# Side-chain replacements in a minibinder against a clan AA aspartic protease

The target is a clan AA aspartic protease from unclassified Bacteroidota, or possibly one domain of it.

Target sequence: MKLKSYKIPLEIIEMDGDGYHLLVKCKINKLKNCNLVIDTGASKTVFDKSAIFDFVEIIENDQELHSAGINADFMESYFCNIKNLTIVDFKINNFQSVLIDLTNINELYLKTINKKLTGLIGGDFLMEYNAVIDYKKKILKLSY

Starting binder sequence: QRSLEESWRRFQELPRKFLEELRKAKSKEEARELAREIYDEMRKEFADILRSFSSFSFFDFKNFNLSIFSSLIRLFISLLRKLARQ

Folding the sequences together gives this model.
């Protein structure tokens, strides 16, 4: 069976001797022009509560997330459902994820990179969608 | 040593403290010096958290918080270094 693949444009930002940040643009429900940083060093995806809290459904009962062993009480995390997560032309319905308040880091990201940081894509997402990061073509290839 | 909860609380204050002091900086050089100071603090204070992530197993769900914490520390360090080098 052949997977359908999607080529997502990467914005690659030089961090002045600290490597590169890889950004993809996304839409989270009705919230447009969001940026997600791809972080292969992160095992889990997280979104900035301050950026998307008003646009997503907060899950009080976390049966599915508890079965995955997610417990971040001391981090004041929230579990959420993103009804429509759109990364350019790649669409995911009912993406369940975690919110953590990144207000201050987001503000610093805006001052330094001039981009609004909405979240970090971690290894859970990258493995789920068979990601290939192509630095030469500046694309993130996702297959589903 | 400090509990993971105490380390998280201390980390959460650093970007806020940095932003407050950054608004007071009167020159780019002052901002770069502040970024270097905070970077040095991050290297010392959170080194163990940064190192422990390298042994993370995909079946070790009790380290979920550590993974997120380590990622945010690395992100903050990356921003500090960019400011220090402008």
């Amino acid at each position: 069976m052949k997977l359908k693949s999607y080529k997502i444009p990467l914005e690659i930002i030089e961090m002045d001797g600290d490597g590169y940040h890889l950004l993809v643009k996304c839409k989270i429900n009705k919230l447009k022009n969001c940026n997600l940083v791809i972080d292969t060093g992160a095992s889990k995806t997280v979104f900035d509560k301050s950026a998307i809290f008003d646009f997503v459904e907060i899950i009080e009962n976390d049966q599915e997330l508890h079965s995955a062993g997610i417990n971040a009480d001391f981090m004041e995390s929230y579990f959420c459902n993103i009804k429509n997560l759109t990364i350019v032309d790649f669409k995911i319905n009912n993406f369940q994820s975690v919110l953590i308040d990144l207000t201050n880091i987001n503000e610093l990201y805006l001052k330094t990179i001039n981009k609004k940081l909405t979240g970090l894509i971690g290894g859970d997402f990258l493995m789920e969608y068979n990601a290939v990061i192509d630095y030469k073509k500046k694309i993130l290839k996702l297959s589903y | 040593q400090r509990s993971l909860e105490e380390s998280w609380r201390r980390f959460q204050e650093l970007p806020r403290k940095f932003l407050e002091e950054l608004r007071k900086a009167k020159s780019k050089e002052e901002a770069r010096e502040l970024a270097r100071e905070i970077y040095d603090e991050m290297r010392k204070e959170f080194a163990d958290i940064l190192r422990s992530f390298s042994s993370f197993s995909f079946f070790d769900f009790k380290n979920f918080n550590l993974s997120i914490f380590s990622s945010l520390i690395r992100l903050f360090i990356s921003l500090l270094r960019k400011l220090a080098r402008q």

All structures and binding effects described here are computed predictions rather than measurements.

## Trial 1. L79Q and R81P

Both replacements fall in the binder's third helix, where Leu79 rests against target Leu108, Tyr109 and Ile113, and Arg81 forms a salt bridge with target Asp18. The doubly replaced form is predicted to perform far worse than the starting design, which remains the incumbent.

No reliable bound arrangement emerges. Glutamine brings a polar amide to a hydrophobic patch, while proline removes a charge and tends to break helices. Either could be responsible.

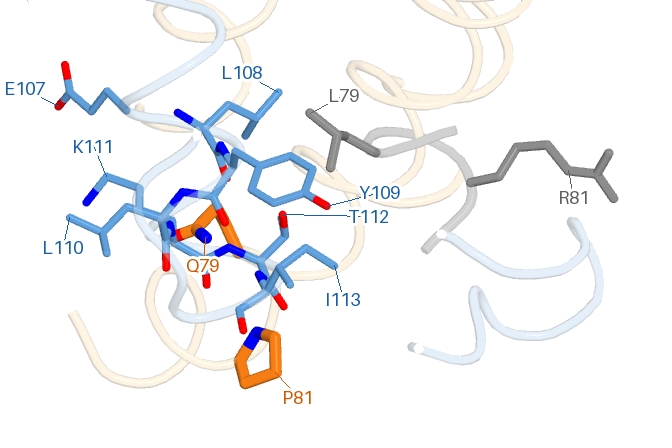
L79Q and R81P laid onto the earlier pose near target Leu108, Tyr109 and Ile113, with old side chains gray, new ones orange and target residues blue. In every panel, a dashed line is a polar contact in that particular model; only those that persist from model to model count as bonds in the text.

## Trial 2. F18I and F69A

Binder Phe18, in the first helix, contacts target Leu108, and binder Phe69, in the third, only grazes target Met75. The predicted consequence of replacing both is impaired binding, and the pair is dropped.

Ile18 makes no consistent target contact, while Ala69 still grazes Met75. The shorter isoleucine apparently cannot reach Leu108, although removing either ring might also loosen the binder's own packing.

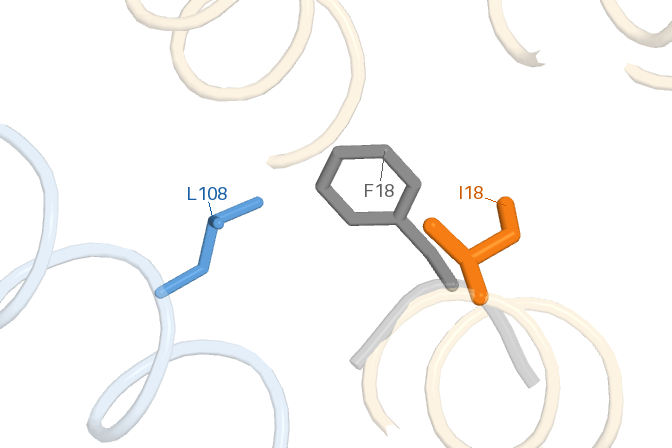
F18I beside target Leu108.

## Trial 3. R16Y

Arg16, in the binder's first helix, has only glancing contact with target Asn104. Modelled binding after R16Y is worse than that of the incumbent, which stays.

Tyr16 reaches target Leu108, but the binder shifts its pose. Contacts appear elsewhere, while binder Phe11 loses target Ile105 and binder Leu19 loses target Asn104 and Glu107. The ring may gain its place at the expense of the rest of the helix.

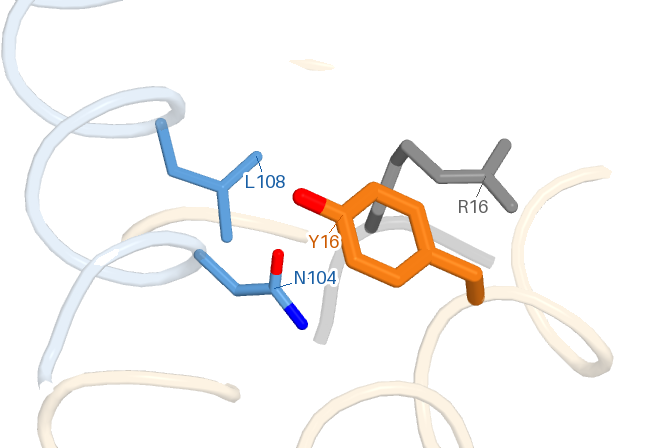
R16Y with target Asn104 and Leu108, the old binder laid onto the new pose.

## Trial 4. I68K

Ile68, in the binder's third helix, sits against target Met75 and Ile100. Introducing I68K is expected to make binding far weaker, so isoleucine is retained.

The variant has no dependable placement on the target. Burying a charge between hydrophobic side chains costs hydration energy with no partner to repay it, which probably explains the loss.

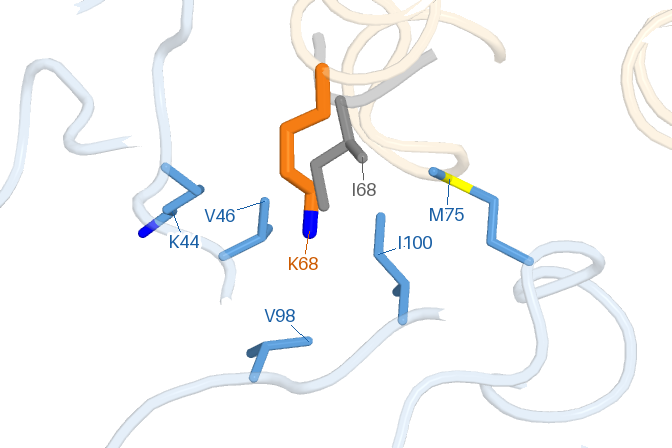
I68K with target Lys44, Val46, Met75, Val98 and Ile100.

## Trial 5. R16M

Methionine now replaces binder Arg16, the first-helix residue that brushes target Asn104. Predicted binding deteriorates, and the incumbent is unchanged.

Met16 lies against target Thr103 and Asn104, and the backbone of binder Phe11 gains a hydrogen bond to Asn104, but binder Leu75 loses target Tyr109. Both tyrosine and methionine thus add local contact without benefit. Arginine's charge or its compatibility with solvent may matter more at this peripheral position.

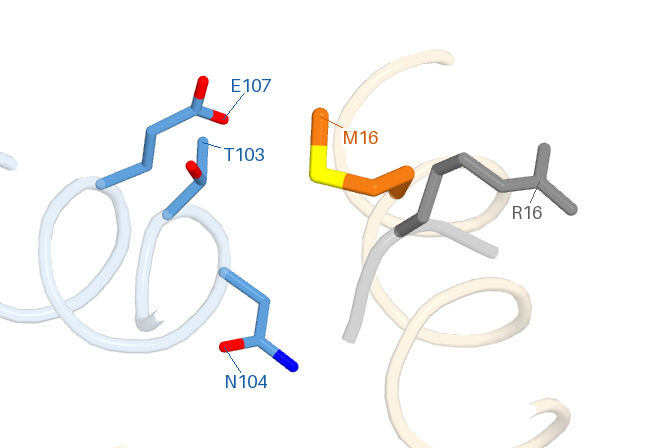
R16M with target Thr103, Asn104 and Glu107.

## Trial 6. S78Y

Ser78, in the binder's third helix, hydrogen-bonds to target Asp18 and His21. Against the target, the S78Y form is predicted to perform far worse than the incumbent, and it is set aside.

Tyr78 makes neither bond and only skims target Met15 and His21. Binder Lys82 also loses its hydrogen bond to the backbone of target Glu14. The site seems to suit a small hydroxyl close to the helix, and tyrosine carries its hydroxyl much farther out.

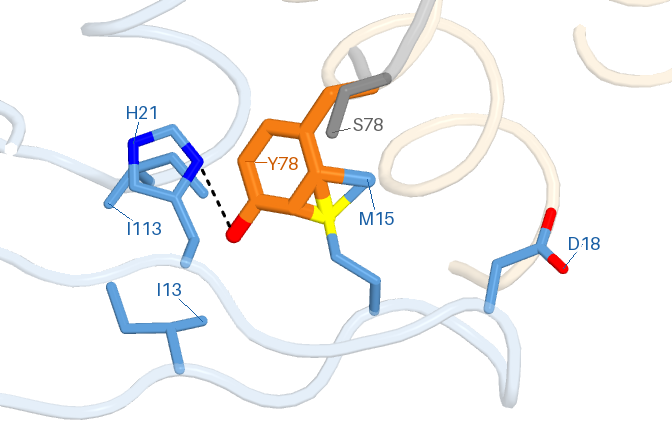
S78Y with target Met15, Asp18 and His21.

## Trial 7. F11V and F61W

Binder Phe11, in the first helix, leans on target Ile105, whereas Phe61, in the third, has no persistent target partner. With both replaced, the computed result is severe impairment of binding, and neither replacement is kept.

No trustworthy complex is obtained. Valine may be too short to cover Ile105, or tryptophan too bulky for its surroundings. The trial cannot separate these possibilities.

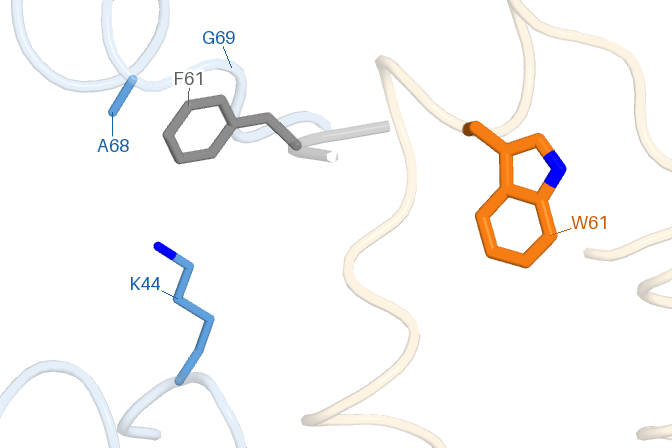
F61W laid onto the earlier pose, with target Lys44, Ala68 and Gly69.

## Trial 8. N65W and F69Y

In the binder's third helix, Asn65 lies against target Phe74 and Met75, and Phe69 just reaches Met75. Predicted binding after the two replacements is far worse than that of the incumbent, which stands.

The model cannot place this variant with confidence. A large indole may crowd the space that asparagine occupies, although the hydroxyl added at position 69 could also contribute.

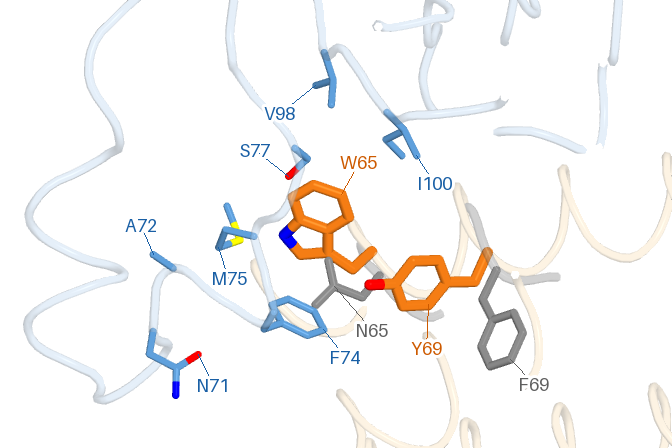
N65W and F69Y with target Asn71, Ala72, Phe74 and Met75.

## Trial 9. L72V and S78D

Binder Leu72 contacts target Leu102 and Ile105, and Ser78, farther along the third helix, hydrogen-bonds to target Asp18 and His21. Together the replacements are expected to weaken binding greatly, so both are discarded.

Val72 keeps Leu102 but loses Ile105. Asp78 bonds to His21 but not Asp18, and binder Lys82 loses its salt bridge with target Asp16. Reduced hydrophobic reach and a negative charge beside an acidic loop are both plausible causes.

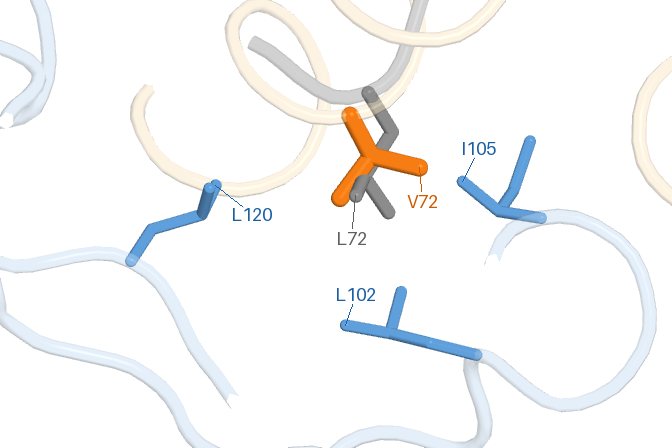
L72V with target Leu102, Ile105 and Leu120.

## Trial 10. W8F and F53M

Trp8, in the binder's first helix, covers target Phe74, Met75 and Ile100, while Phe53, in the second, grazes target Gly41. Binding is predicted to deteriorate with this pair, leaving the incumbent in place.

Phe8 retains Phe74 and Met75 but no longer reaches Ile100, and Met53 has no stable target contact. The smaller ring may underfill the hydrophobic patch, but its effect is not isolated from that of F53M.

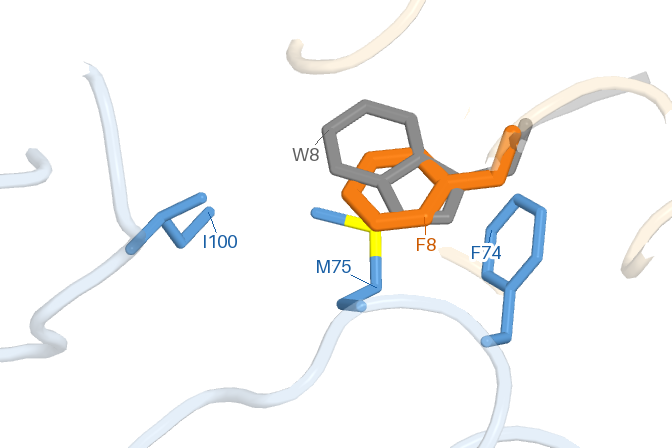
W8F with target Phe74, Met75 and Ile100.

## Trial 11. L79I and L83F

Near the end of the binder's third helix, Leu79 contacts target Leu108, Tyr109 and Ile113, and Leu83 contacts target Thr112. This form is predicted to perform better than the incumbent and takes its place, carrying both replacements forward.

Ile79 keeps Leu108 and Tyr109 but gives up Ile113, while Phe83 spans Thr112 and Leu108. Binder Lys82 also gains Thr112, although binder Leu72 loses target Ile105 and binder Ser67 loses a hydrogen bond to target Ser43. The pair probably fits the target helix around Leu108 more closely, but neither replacement can be credited alone.

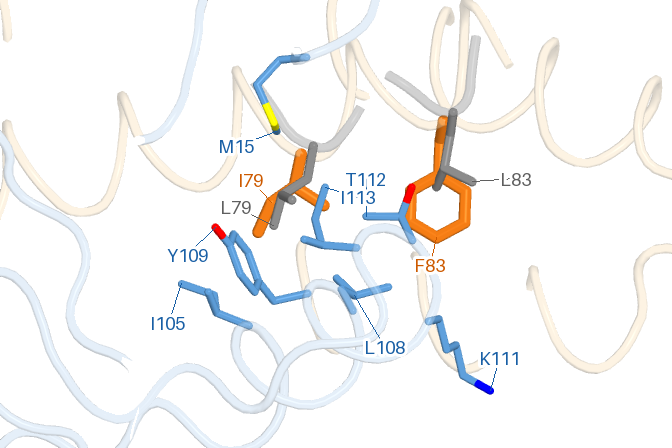
L79I and L83F with target Leu108, Tyr109, Thr112 and Ile113.

## Trial 12. L72Q

In the new incumbent, binder Leu72 rests on target Leu102 from the middle of the third helix. The predicted effect of L72Q is a large impairment of binding, and leucine stays.

No credible pose results. Glutamine is similar to leucine in size, so the likely difficulty is its amide, which needs hydrogen-bond partners that a hydrophobic surface does not offer.

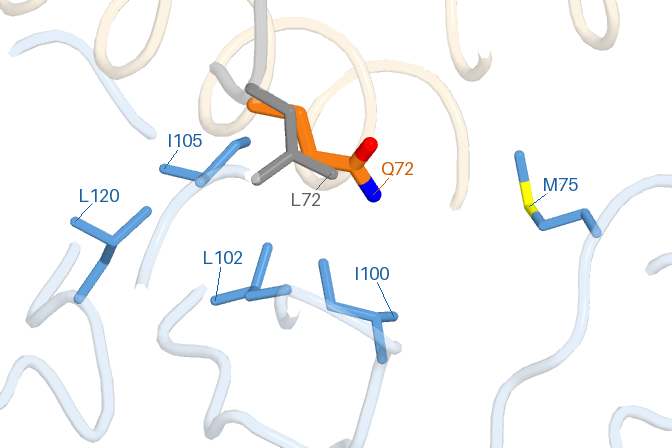
L72Q with target Ile100, Leu102, Ile105 and Leu120.

## Trial 13. F61Y

Phe61, in the binder's third helix, makes no lasting contact with the target. Modelled binding after F61Y is better than that of the incumbent, and the variant succeeds it.

Tyr61 settles against target Asn71. Binder Ser67 recovers its hydrogen bond to target Ser43, and binder Arg81 gains a salt bridge with target Asp16. A hydroxyl-bearing ring may suit this polar edge, although Tyr61 shows no hydrogen bond to the target. The earlier tryptophan here came with F11V, so it sets no firm size limit.

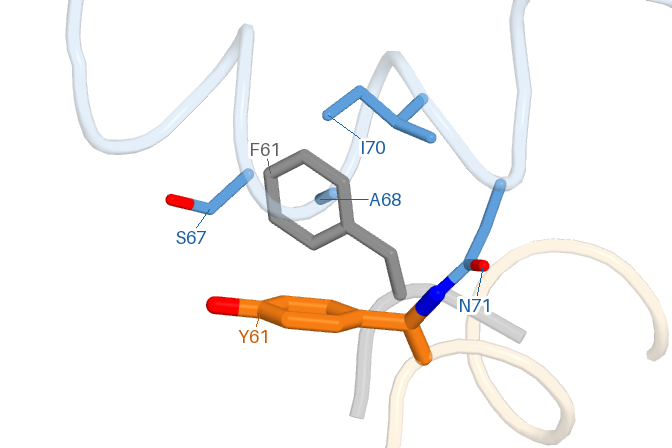
F61Y with target Ser67, Ala68, Ile70 and Asn71.

## Trial 14. R2M

Arg2 lies in the loop at the binder's amino terminus and has no regular target contact. Adding R2M is expected to make about no difference to binding, and the incumbent is retained.

Met2 likewise finds no steady partner, consistent with a position outside the interface.

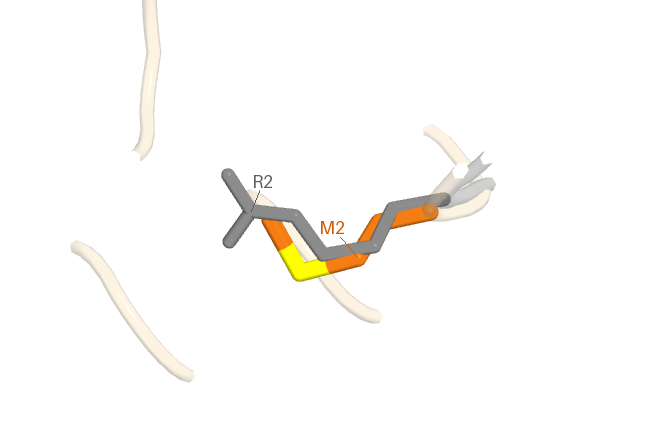
R2M, with no target residue close enough to be drawn.

## Trial 15. N65F

In the incumbent's third helix, Asn65 hydrogen-bonds to the backbone of target Asn71 and fits against that residue, Ala72, Phe74 and Met75. Predicted binding deteriorates after N65F, which is not adopted.

Phe65 keeps Phe74 and Met75 and reaches target Ile70, Ser77 and Phe79, but loses Asn71 and Ala72. The added hydrophobic contact apparently does not compensate for the lost hydrogen bond. Together with the tryptophan variant, this suggests a preference for a compact polar side chain.

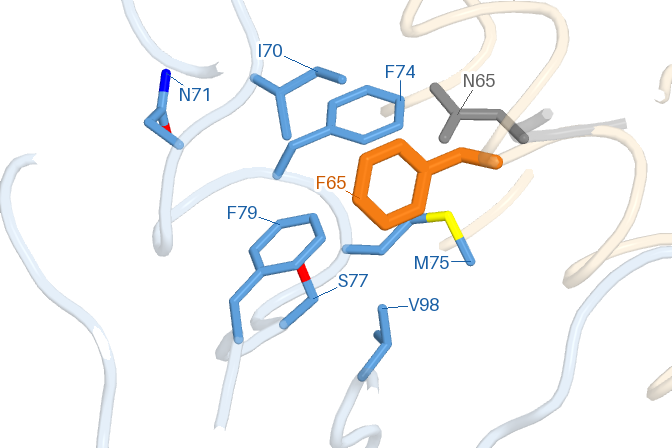
N65F with target Ile70, Asn71, Phe74, Met75, Ser77 and Phe79.

## Trial 16. L72Q

Binder Leu72, still against target Leu102, is replaced by glutamine again, now with Tyr61 present. The L72Q form is predicted to perform far worse than the incumbent and is rejected.

This time a pose is obtained, with Gln72 against target Leu102 and Ile105. Some contacts form elsewhere, but in the binder's first helix Pro15, Phe18 and Leu19 lose target Ile105, Leu108 and Lys111, respectively. As before, an amide on a hydrophobic surface is the probable cause.

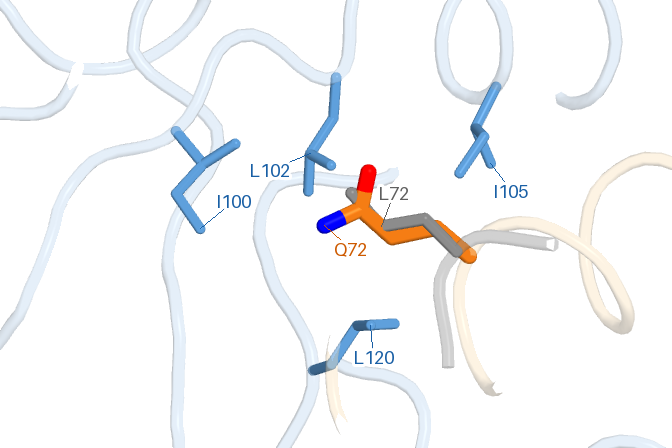
L72Q with target Ile100, Leu102, Ile105 and Leu120.

## The resulting design

The best design is the incumbent established in trial 13, carrying F61Y, L79I and L83F. It is predicted to bind far better than the starting design, and its interface is modelled with confidence.

Final binder sequence: QRSLEESWRRFQELPRKFLEELRKAKSKEEARELAREIYDEMRKEFADILRSFSSFSFFDYKNFNLSIFSSLIRLFISILRKFARQ

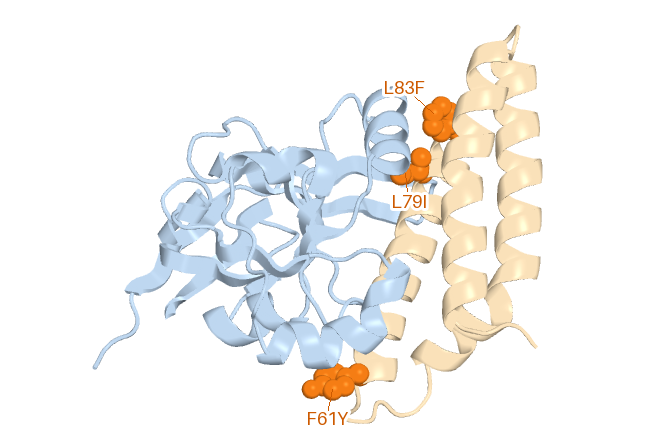
The final complex, with the target pale blue, the binder pale orange and the side chains at F61Y, L79I and L83F as orange spheres.

## What the target asks of a binder

The predictions favor hydrophobic coverage of two neighbouring target regions by the binder's first and third helices. Binder Trp8 and Ile68 cover target Met75 and Ile100, with Trp8 also on Phe74. Binder Phe11, Phe18, Leu19, Leu72, Leu75, Ile79 and Phe83 cover the stretch from target Leu102 to Thr112. The evidence for nonpolar side chains is clearest at binder positions 68 and 72, and Ile79 and Phe83 are favored as a pair. Support for large rings at 8, 11 and 18 comes only from paired replacements.

Around this core, the predictions favor polar groups of suitable size: binder Tyr61 and Asn65 at target Asn71, binder Ser67 at target Ser43, and binder Ser78 at target His21. Binder Arg81 and Arg85 supply positive charge to target Asp16, as binder Arg23 does to target Glu107, although these salt bridges are not tested individually.

The predictions disfavor lysine at binder position 68, glutamine at 72, aromatic bulk at 65 or 78, and tyrosine or methionine in place of Arg16. Proline in the third helix and negative charge near the target's acidic loop are also suspect, on less direct evidence. Added contact seems to help only where it leaves the hydrophobic core and its flanking polar bonds largely intact.